# Designing a minibinder against carbonyl reductase [NADPH] 1

Target, carbonyl reductase [NADPH] 1: MSSNTRVALVTGANKGIGFAIVRDLCRQFAGDVVLTARDVARGQAAVKQLQAEGLSPRFHQLDIIDLQSIRALCDFLRKEYGGLDVLVNNAAIAFQLDNPTPFHIQAELTMKTNFMGTRNVCTELLPLIKPQGRVVNVSSTEGVRALNECSPELQQKFKSETITEEELVGLMNKFVEDTKNGVHRKEGWSDSTYGVTKIGVSVLSRIYARKLREQRAGDKILLNACCPGWVRTDMGGPKAPKSPEVGAETPVYLALLPSDAEGPHGQFVTDKKVVEWGVPPESYPWVNA

Starting binder: MEREVLEFLRRMLERLLEAFERGGYSSEVARILKRLIRIMIRFSRNHGDEIDELLEEARNVYRAFRTGMSRSYISRLIKRLLRRIERRLE

This is the structural model for those sequences.
Amino acid sequence: MSSNTRVALVTGANKGIGFAIVRDLCRQFAGDVVLTARDVARGQAAVKQLQAEGLSPRFHQLDIIDLQSIRALCDFLRKEYGGLDVLVNNAAIAFQLDNPTPFHIQAELTMKTNFMGTRNVCTELLPLIKPQGRVVNVSSTEGVRALNECSPELQQKFKSETITEEELVGLMNKFVEDTKNGVHRKEGWSDSTYGVTKIGVSVLSRIYARKLREQRAGDKILLNACCPGWVRTDMGGPKAPKSPEVGAETPVYLALLPSDAEGPHGQFVTDKKVVEWGVPPESYPWVNA
Amino acid sequence: MEREVLEFLRRMLERLLEAFERGGYSSEVARILKRLIRIMIRFSRNHGDEIDELLEEARNVYRAFRTGMSRSYISRLIKRLLRRIERRLE
């Protein structure tokens, strides 16, 4: 394998938006594309499906809540490619409103995967990102909705330009603890477990973008969060307006920002447009135009 | 399906529409939507396919609300669901 071969990697990529992102990257990205999934059989089936379309993704197992799984992926990336050019953090879970699982368990499990799992991958893989690398964290306008439902005190903390990773982790753990104690509404939290986890992913993205600017100046790494929109997946339901292929467009746009691009960096992007994070999604100029 | 249940759902949908047209993306609207869906789930367990169709439409209203679809889009979804309830009350 040539040391000049570039590599892109997508988490949670055996179905839905992640699968569509891999398909588009296989068509557009100059390099290898690694489809990752927690379940080996489902991931291999997804690779086989793309191979039948004439595409050549590679497979690697990845469970973002399993540090051994992440470290095995890191070893693979170092050995095969000497690092990583594109990281798309797409893996996430959500509970439907009708799910009978107790609310505090939903909060715990959703936080473990969506925020802590994404953070685990970033902790291990960001040091591997090569100069001119691209990092895309798939977030959601449901996180913006949840942010706006939180108390003014919490909103101020999450919008802070100086919030640290440790402070953010503390707030995410506090949400879970407050749900266990039955006080999350009293403490100013939104009732959306998925939404609160996506606040975390968006704030984490801003923190990492700041750190990259401070610690890797000149490497031209761009890191952004995005919302793919309301997409026809298991999570989005069959009546959502966007196909998975359309939902992949914004993540792929960010993943393929030209090597000489100076931005976006540390931004929240929807429909391939930068928006101020925290602005209600229904007020974006193109929603009502 | 029981007429009393349909009448209750109709009243909740009328409240939802009024609240949404008055205040948009408020916590009041979110609470009405969540309660509506939970009530429909309970009846789905007892009443089968007709309520399942209504339930999926209610879930769609909730998803549209959470993702930030336009006011006109969401109003149309609520009105369509209300009309389906009204037809069943005939």

All structures and outcomes here are a model's predictions, unverified by experiment.

## 1. Lys34 to Thr, Glu56 to Asn, Ser70 to Gln

The binder's Lys34 lay against the target's Leu97 and paired with Asp191. Glu56 only grazed the target's Pro238, as Ser70 did Val287 and Asn288. The predicted call was sharply reduced binding. The variant could not be placed reliably. Losing the salt bridge may have mattered, but the three substitutions could not be separated.

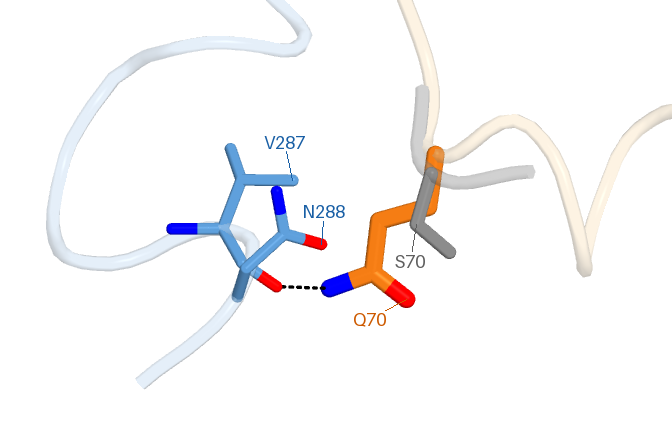
Ser70 to Gln near the target's Val287 and Asn288, with the old side chain gray, the new one orange and target residues blue. These views use one predicted model apiece and draw its polar contacts as dashes; the description keeps to bonds found in a majority of the models.

## 2. Tyr62 to Arg, Arg71 to Gln

Tyr62 rested on the target's Leu97, while Arg71 brushed its Asn288. Predicted binding after these substitutions was much weaker. Again no dependable binding mode emerged, perhaps because a charged arginine is a poor partner for leucine.

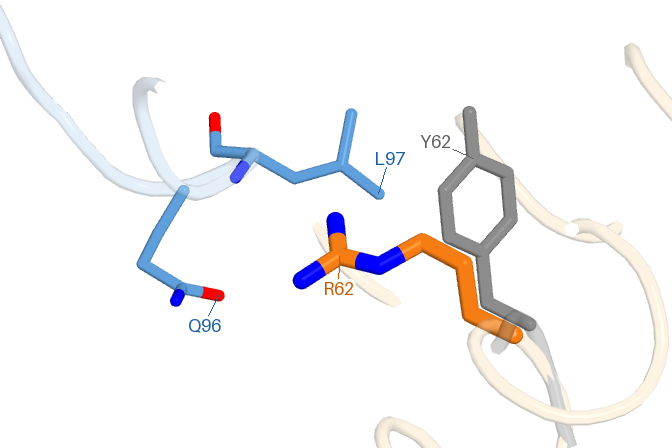
Tyr62 to Arg beside the target's Gln96 and Leu97, with the variant superposed on the parent's pose.

## 3. Arg80 to Glu

Arg80, in the binder's fourth helix, had no lasting contact with the target. My read of the prediction was a probable gain in affinity, and this variant became the parent sequence. Glu80 made no lasting contact either, so the contacts offered no explanation. Easing charge repulsion in an arginine-rich helix was one possibility.

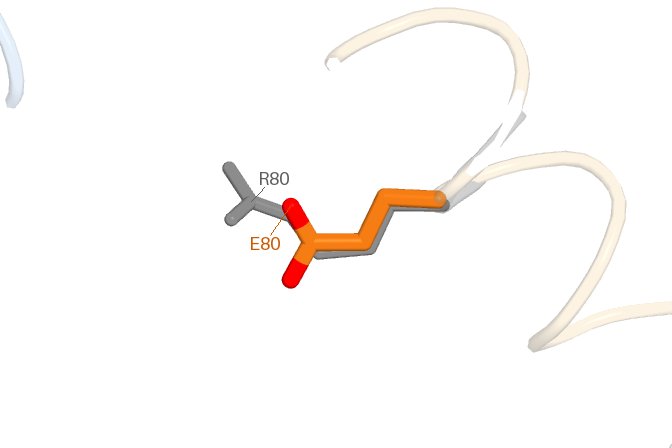
Arg80 to Glu, with no target residue close enough to draw.

## 4. Lys34 to Arg, Asn60 to Ser, Arg63 to Lys

Lys34 paired with the target's Asp191. In the third helix, Asn60 touched the target's Trp230 and Lys239, and Arg63 hydrogen-bonded to Gln96 while lying against Trp230 and Gly236. Put simply, the modelled variant held the target more tightly, and all three substitutions were kept.

Arg34 preserved the salt bridge and packed against Leu97 and Asp191, while Ser60 touched only Lys239. Lys63 stayed on Trp230 but traded Gln96 for a salt bridge to the target's Glu142, a plausible source of the gain.

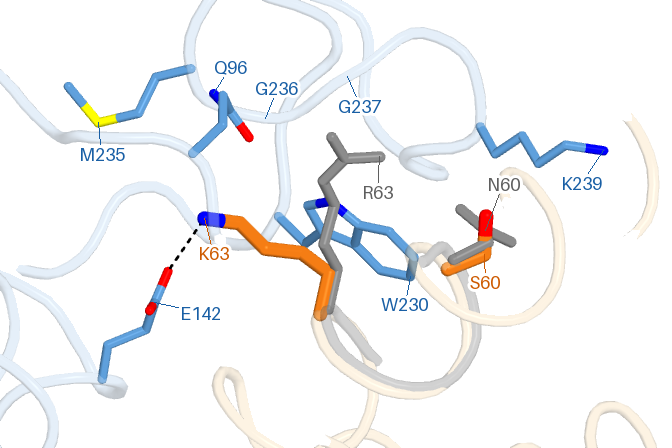
Arg63 to Lys and Asn60 to Ser among target residues including Gln96, Glu142, Trp230 and Lys239.

## 5. Tyr62 to Phe, Ala64 to Tyr

Tyr62 sat on the target's Leu97, and Ala64 on its Trp230. Introducing these substitutions was predicted to lower binding drastically. No reliable complex formed in the model. I suspected that tyrosine was too bulky for the space beside Trp230, though the hydroxyl lost at position 62 could also have counted.

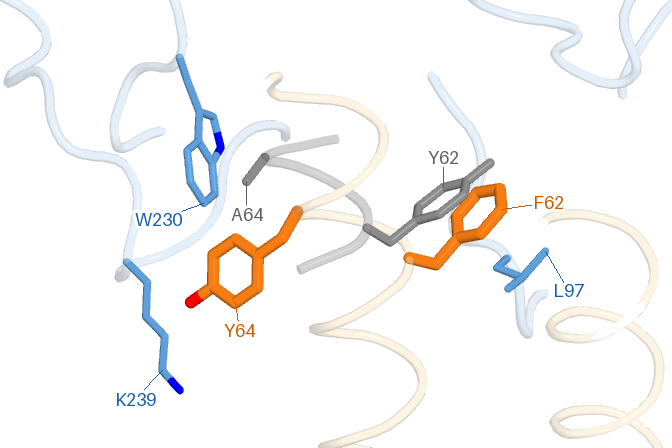
Ala64 to Tyr and Tyr62 to Phe near the target's Leu97, Trp230 and Lys239.

## 6. Ala30 to Lys, Ile37 to Val, Met69 to Val

Ala30 skimmed the target's Glu149, Ile37 met its Leu97, and Met69, in a loop, lay on its Trp230. With the binder so modified, computed affinity rose, making this the parent sequence.

Lys30 found no stable partner, Val37 still met Leu97, and Val69 touched both Trp230 and Pro241. The binder's Arg71 gained a backbone hydrogen bond with Asn288, while a few packing contacts elsewhere lapsed. The compact valine may have seated the loop better.

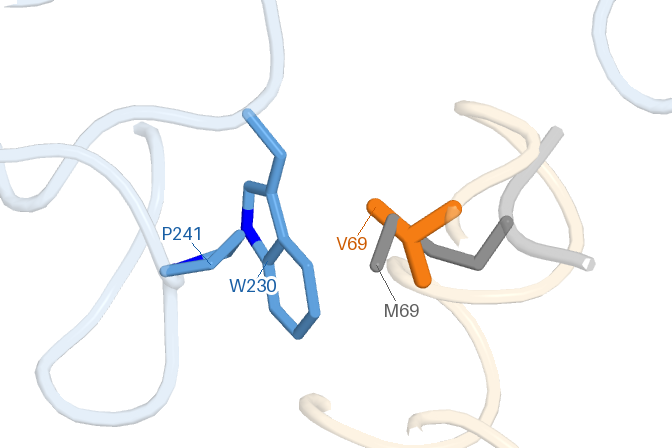
Met69 to Val against the target's Trp230 and Pro241.

## 7. Tyr25 to Lys, Leu55 to Arg, Arg66 to Lys

Tyr25 packed against the target's Arg145, and Leu55 against its Asp98. Arg66 lay along the target's Glu142 and like-charged Arg145, pairing with Glu149. The predicted call was heavily reduced binding.

Lys25 left the target, and Lys66 switched its salt bridge to Glu142. Arg55 paired with Asp98, and the binder's Lys30 with Glu149 and Asp191. Extra ion pairs apparently could not replace what the tyrosine and arginine had supplied.

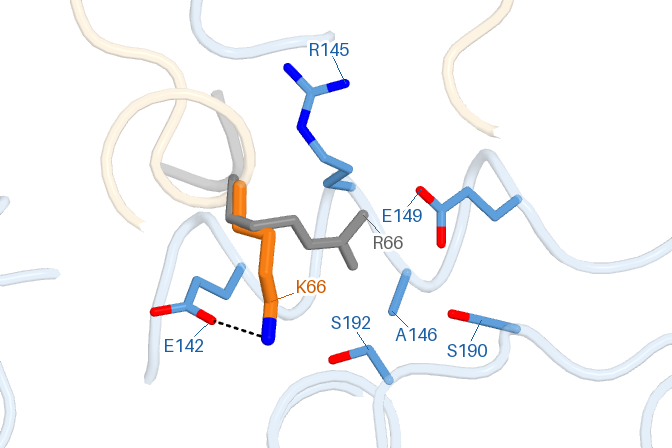
Arg66 to Lys near the target's Glu142, Arg145 and Glu149.

## 8. Arg59 to Leu, Phe65 to Tyr

Arg59 touched the target's Leu97 and paired with Asp98, while Phe65 made a backbone hydrogen bond with its Arg145. Predicted binding afterwards was stronger, and both substitutions entered the parent sequence.

Leu59 packed against Leu97 and Asp98, and Tyr65 added packing on Arg145 to the existing bond. The binder's Lys30 now paired with Glu149 and Asp191, and its Tyr25 regained Glu282. Closer packing and these new pairs seemed to outweigh an exposed salt bridge.

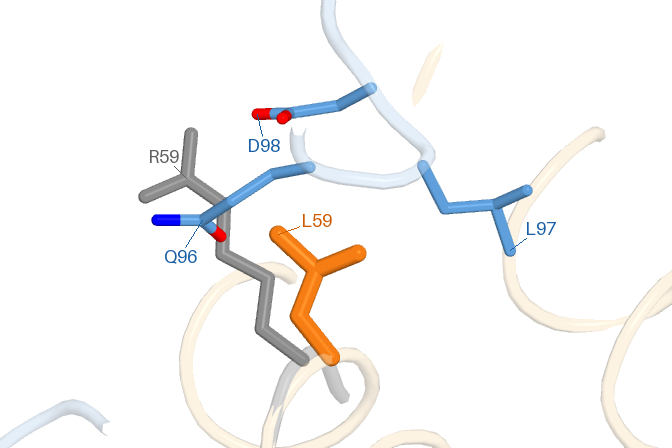
Arg59 to Leu beside the target's Gln96, Leu97 and Asp98.

## 9. Tyr25 to Glu, Lys63 to Pro

Tyr25 lay against the target's Arg145 and Glu282, and Lys63 spanned its Trp230 and Glu142. My read of the prediction was a probable large loss in affinity. The variant had no well-defined position on the target. Proline likely distorted the third helix besides removing a salt bridge, and Glu25 would have brought negative charge near Glu282.

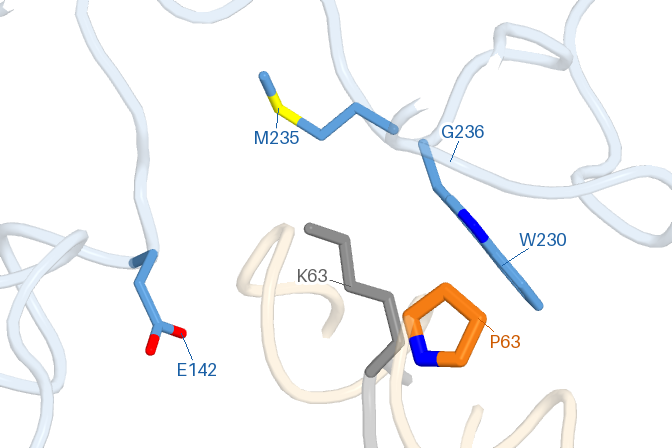
Lys63 to Pro near the target's Glu142 and Trp230.

## 10. Leu59 to Ala, Arg66 to Phe

Leu59 covered the target's Leu97 and Asp98, and Arg66 paired with its Glu149. Put simply, the modelled variant held on far less tightly. Ala59 scarcely reached Leu97, while Phe66 packed on Glu142 and Arg145 but could not form the salt bridge. Both losses probably contributed.

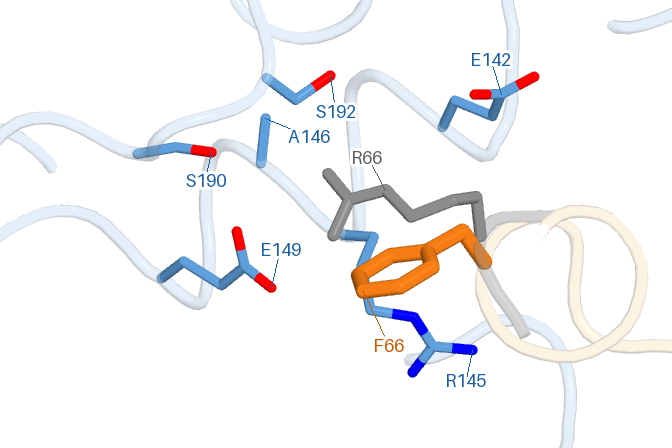
Arg66 to Phe near the target's Glu142, Arg145 and Glu149.

## 11. Ser44 to Val, Thr67 to Met, Arg88 to Lys

Ser44 and Arg88 had no steady partners. Thr67 made a backbone hydrogen bond with the target's Thr141 and touched Glu142 and Trp230. Introducing these substitutions was predicted to lower binding.

Val44 and Lys88 stayed clear of the target, and Met67 kept threonine's contacts while adding Gly229. The binder's Arg66 gained polar contacts, but its Arg71 lost Asn288. The contacts did not clearly explain the decline.

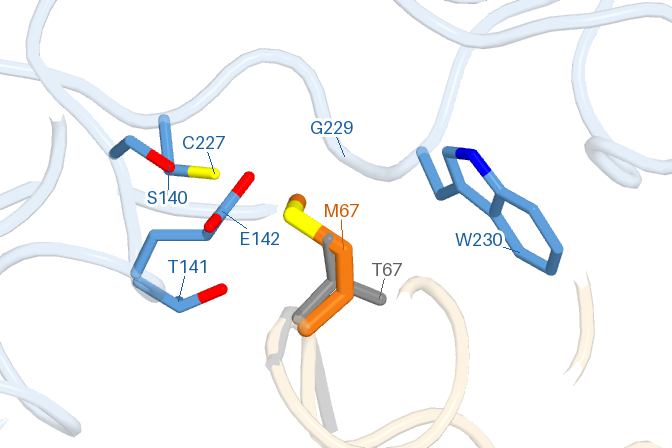
Thr67 to Met among target residues including Thr141, Glu142, Gly229 and Trp230.

## 12. Lys30 to Val, Ile41 to Asp, Arg71 to Gln

Lys30 paired with the target's Glu149 and Asp191, Ile41 touched its Asp98, and Arg71 made a backbone hydrogen bond with its Asn288. With the binder so modified, computed affinity fell.

Gln71 kept that bond, but Val30 lost both salt bridges, and the binder's Arg34 also released Asp191. Asp41 put one carboxylate beside another at Asp98. Poorer charge matching was the likely cause.

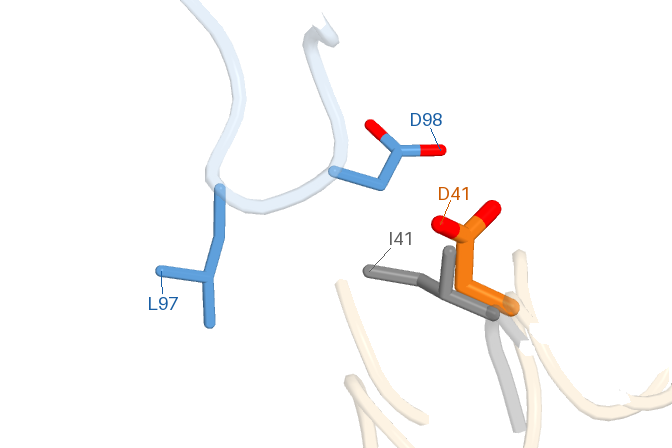
Ile41 to Asp beside the target's Leu97 and Asp98.

## 13. Tyr25 to Trp, Leu59 to Phe, Arg66 to Glu

Tyr25 met the target's Arg145 and Glu282, Leu59 its Leu97 and Asp98, and Arg66 its Glu142, Arg145 and Glu149. The predicted call was greatly reduced binding. Both new aromatics kept their predecessors' partners, but Glu66 sat close to Glu142 and Glu149. Turning attraction into repulsion looked like the main cost.

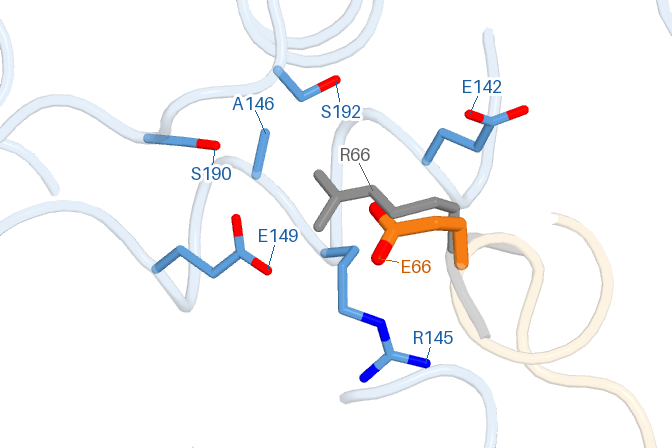
Arg66 to Glu near the target's Glu142, Arg145 and Glu149.

## 14. Tyr25 to Arg, Leu59 to Tyr, Lys63 to Arg

Tyr25 and Leu59 had those same partners, and Lys63 paired with the target's Glu142 alongside Trp230. Predicted binding afterwards was much weaker.

Arg25 lost contact, possibly repelled by Arg145, while Tyr59 added a hydrogen bond to the Asp98 backbone. Arg63 returned to Gln96 and abandoned Glu142, suggesting that lysine's shorter reach suited this site better.

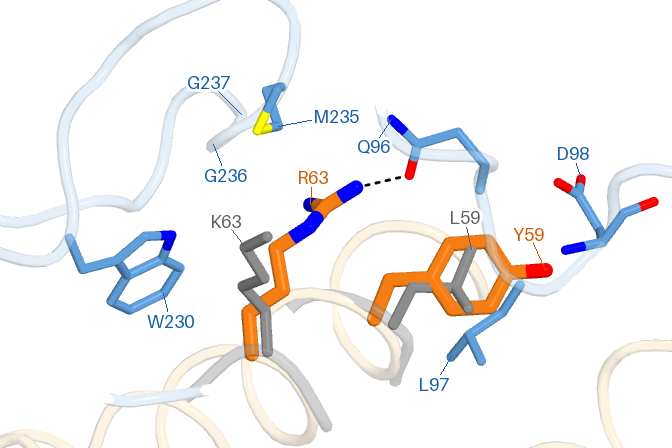
Lys63 to Arg and Leu59 to Tyr near the target's Gln96, Leu97, Asp98 and Trp230.

## What the predictions favor

The best design was variant 8, which included the substitutions from variants 3, 4 and 6. It had a confidently modelled interface and was predicted to bind far better than the start.

Final binder: MEREVLEFLRRMLERLLEAFERGGYSSEVKRILRRLVRIMIRFSRNHGDEIDELLEEALSVYKAYRTGVSRSYISRLIKELLRRIERRLE

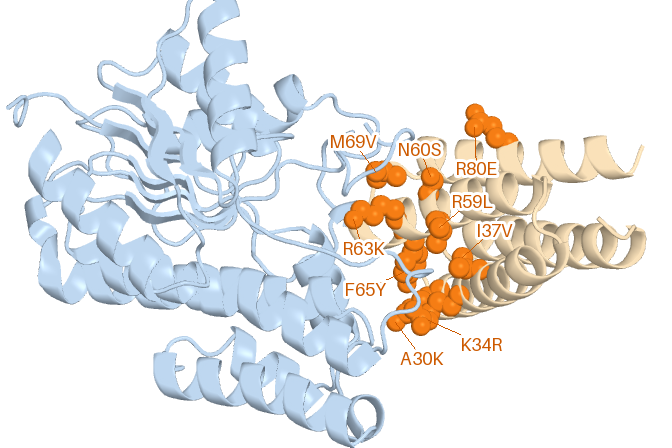
The final complex, with the target pale blue, the binder pale orange and side chains that differ from the start as orange spheres.

The predictions favored positive binder side chains facing the target's acids: Lys63 at Glu142, Arg66 at Glu149, Arg34 at Asp191, and Lys30 between Glu149 and Asp191. The binder's Glu80 also ended up paired with the target's Lys239.

They also favored nonpolar packing, with the binder's Val37, Leu59 and Tyr62 on Leu97, and its compact Ala64, Thr67 and Val69 on Trp230, joined by Tyr73 and Leu77. The target's Arg145 was best served by tyrosines at 25 and 65.

Most substitutions came in groups, so individual blame remained an inference. Still, the predictions argued against acids at 41 or 66, charge at 25 or 62, bulk at 64, proline in the third helix, and replacing Arg66 even with lysine.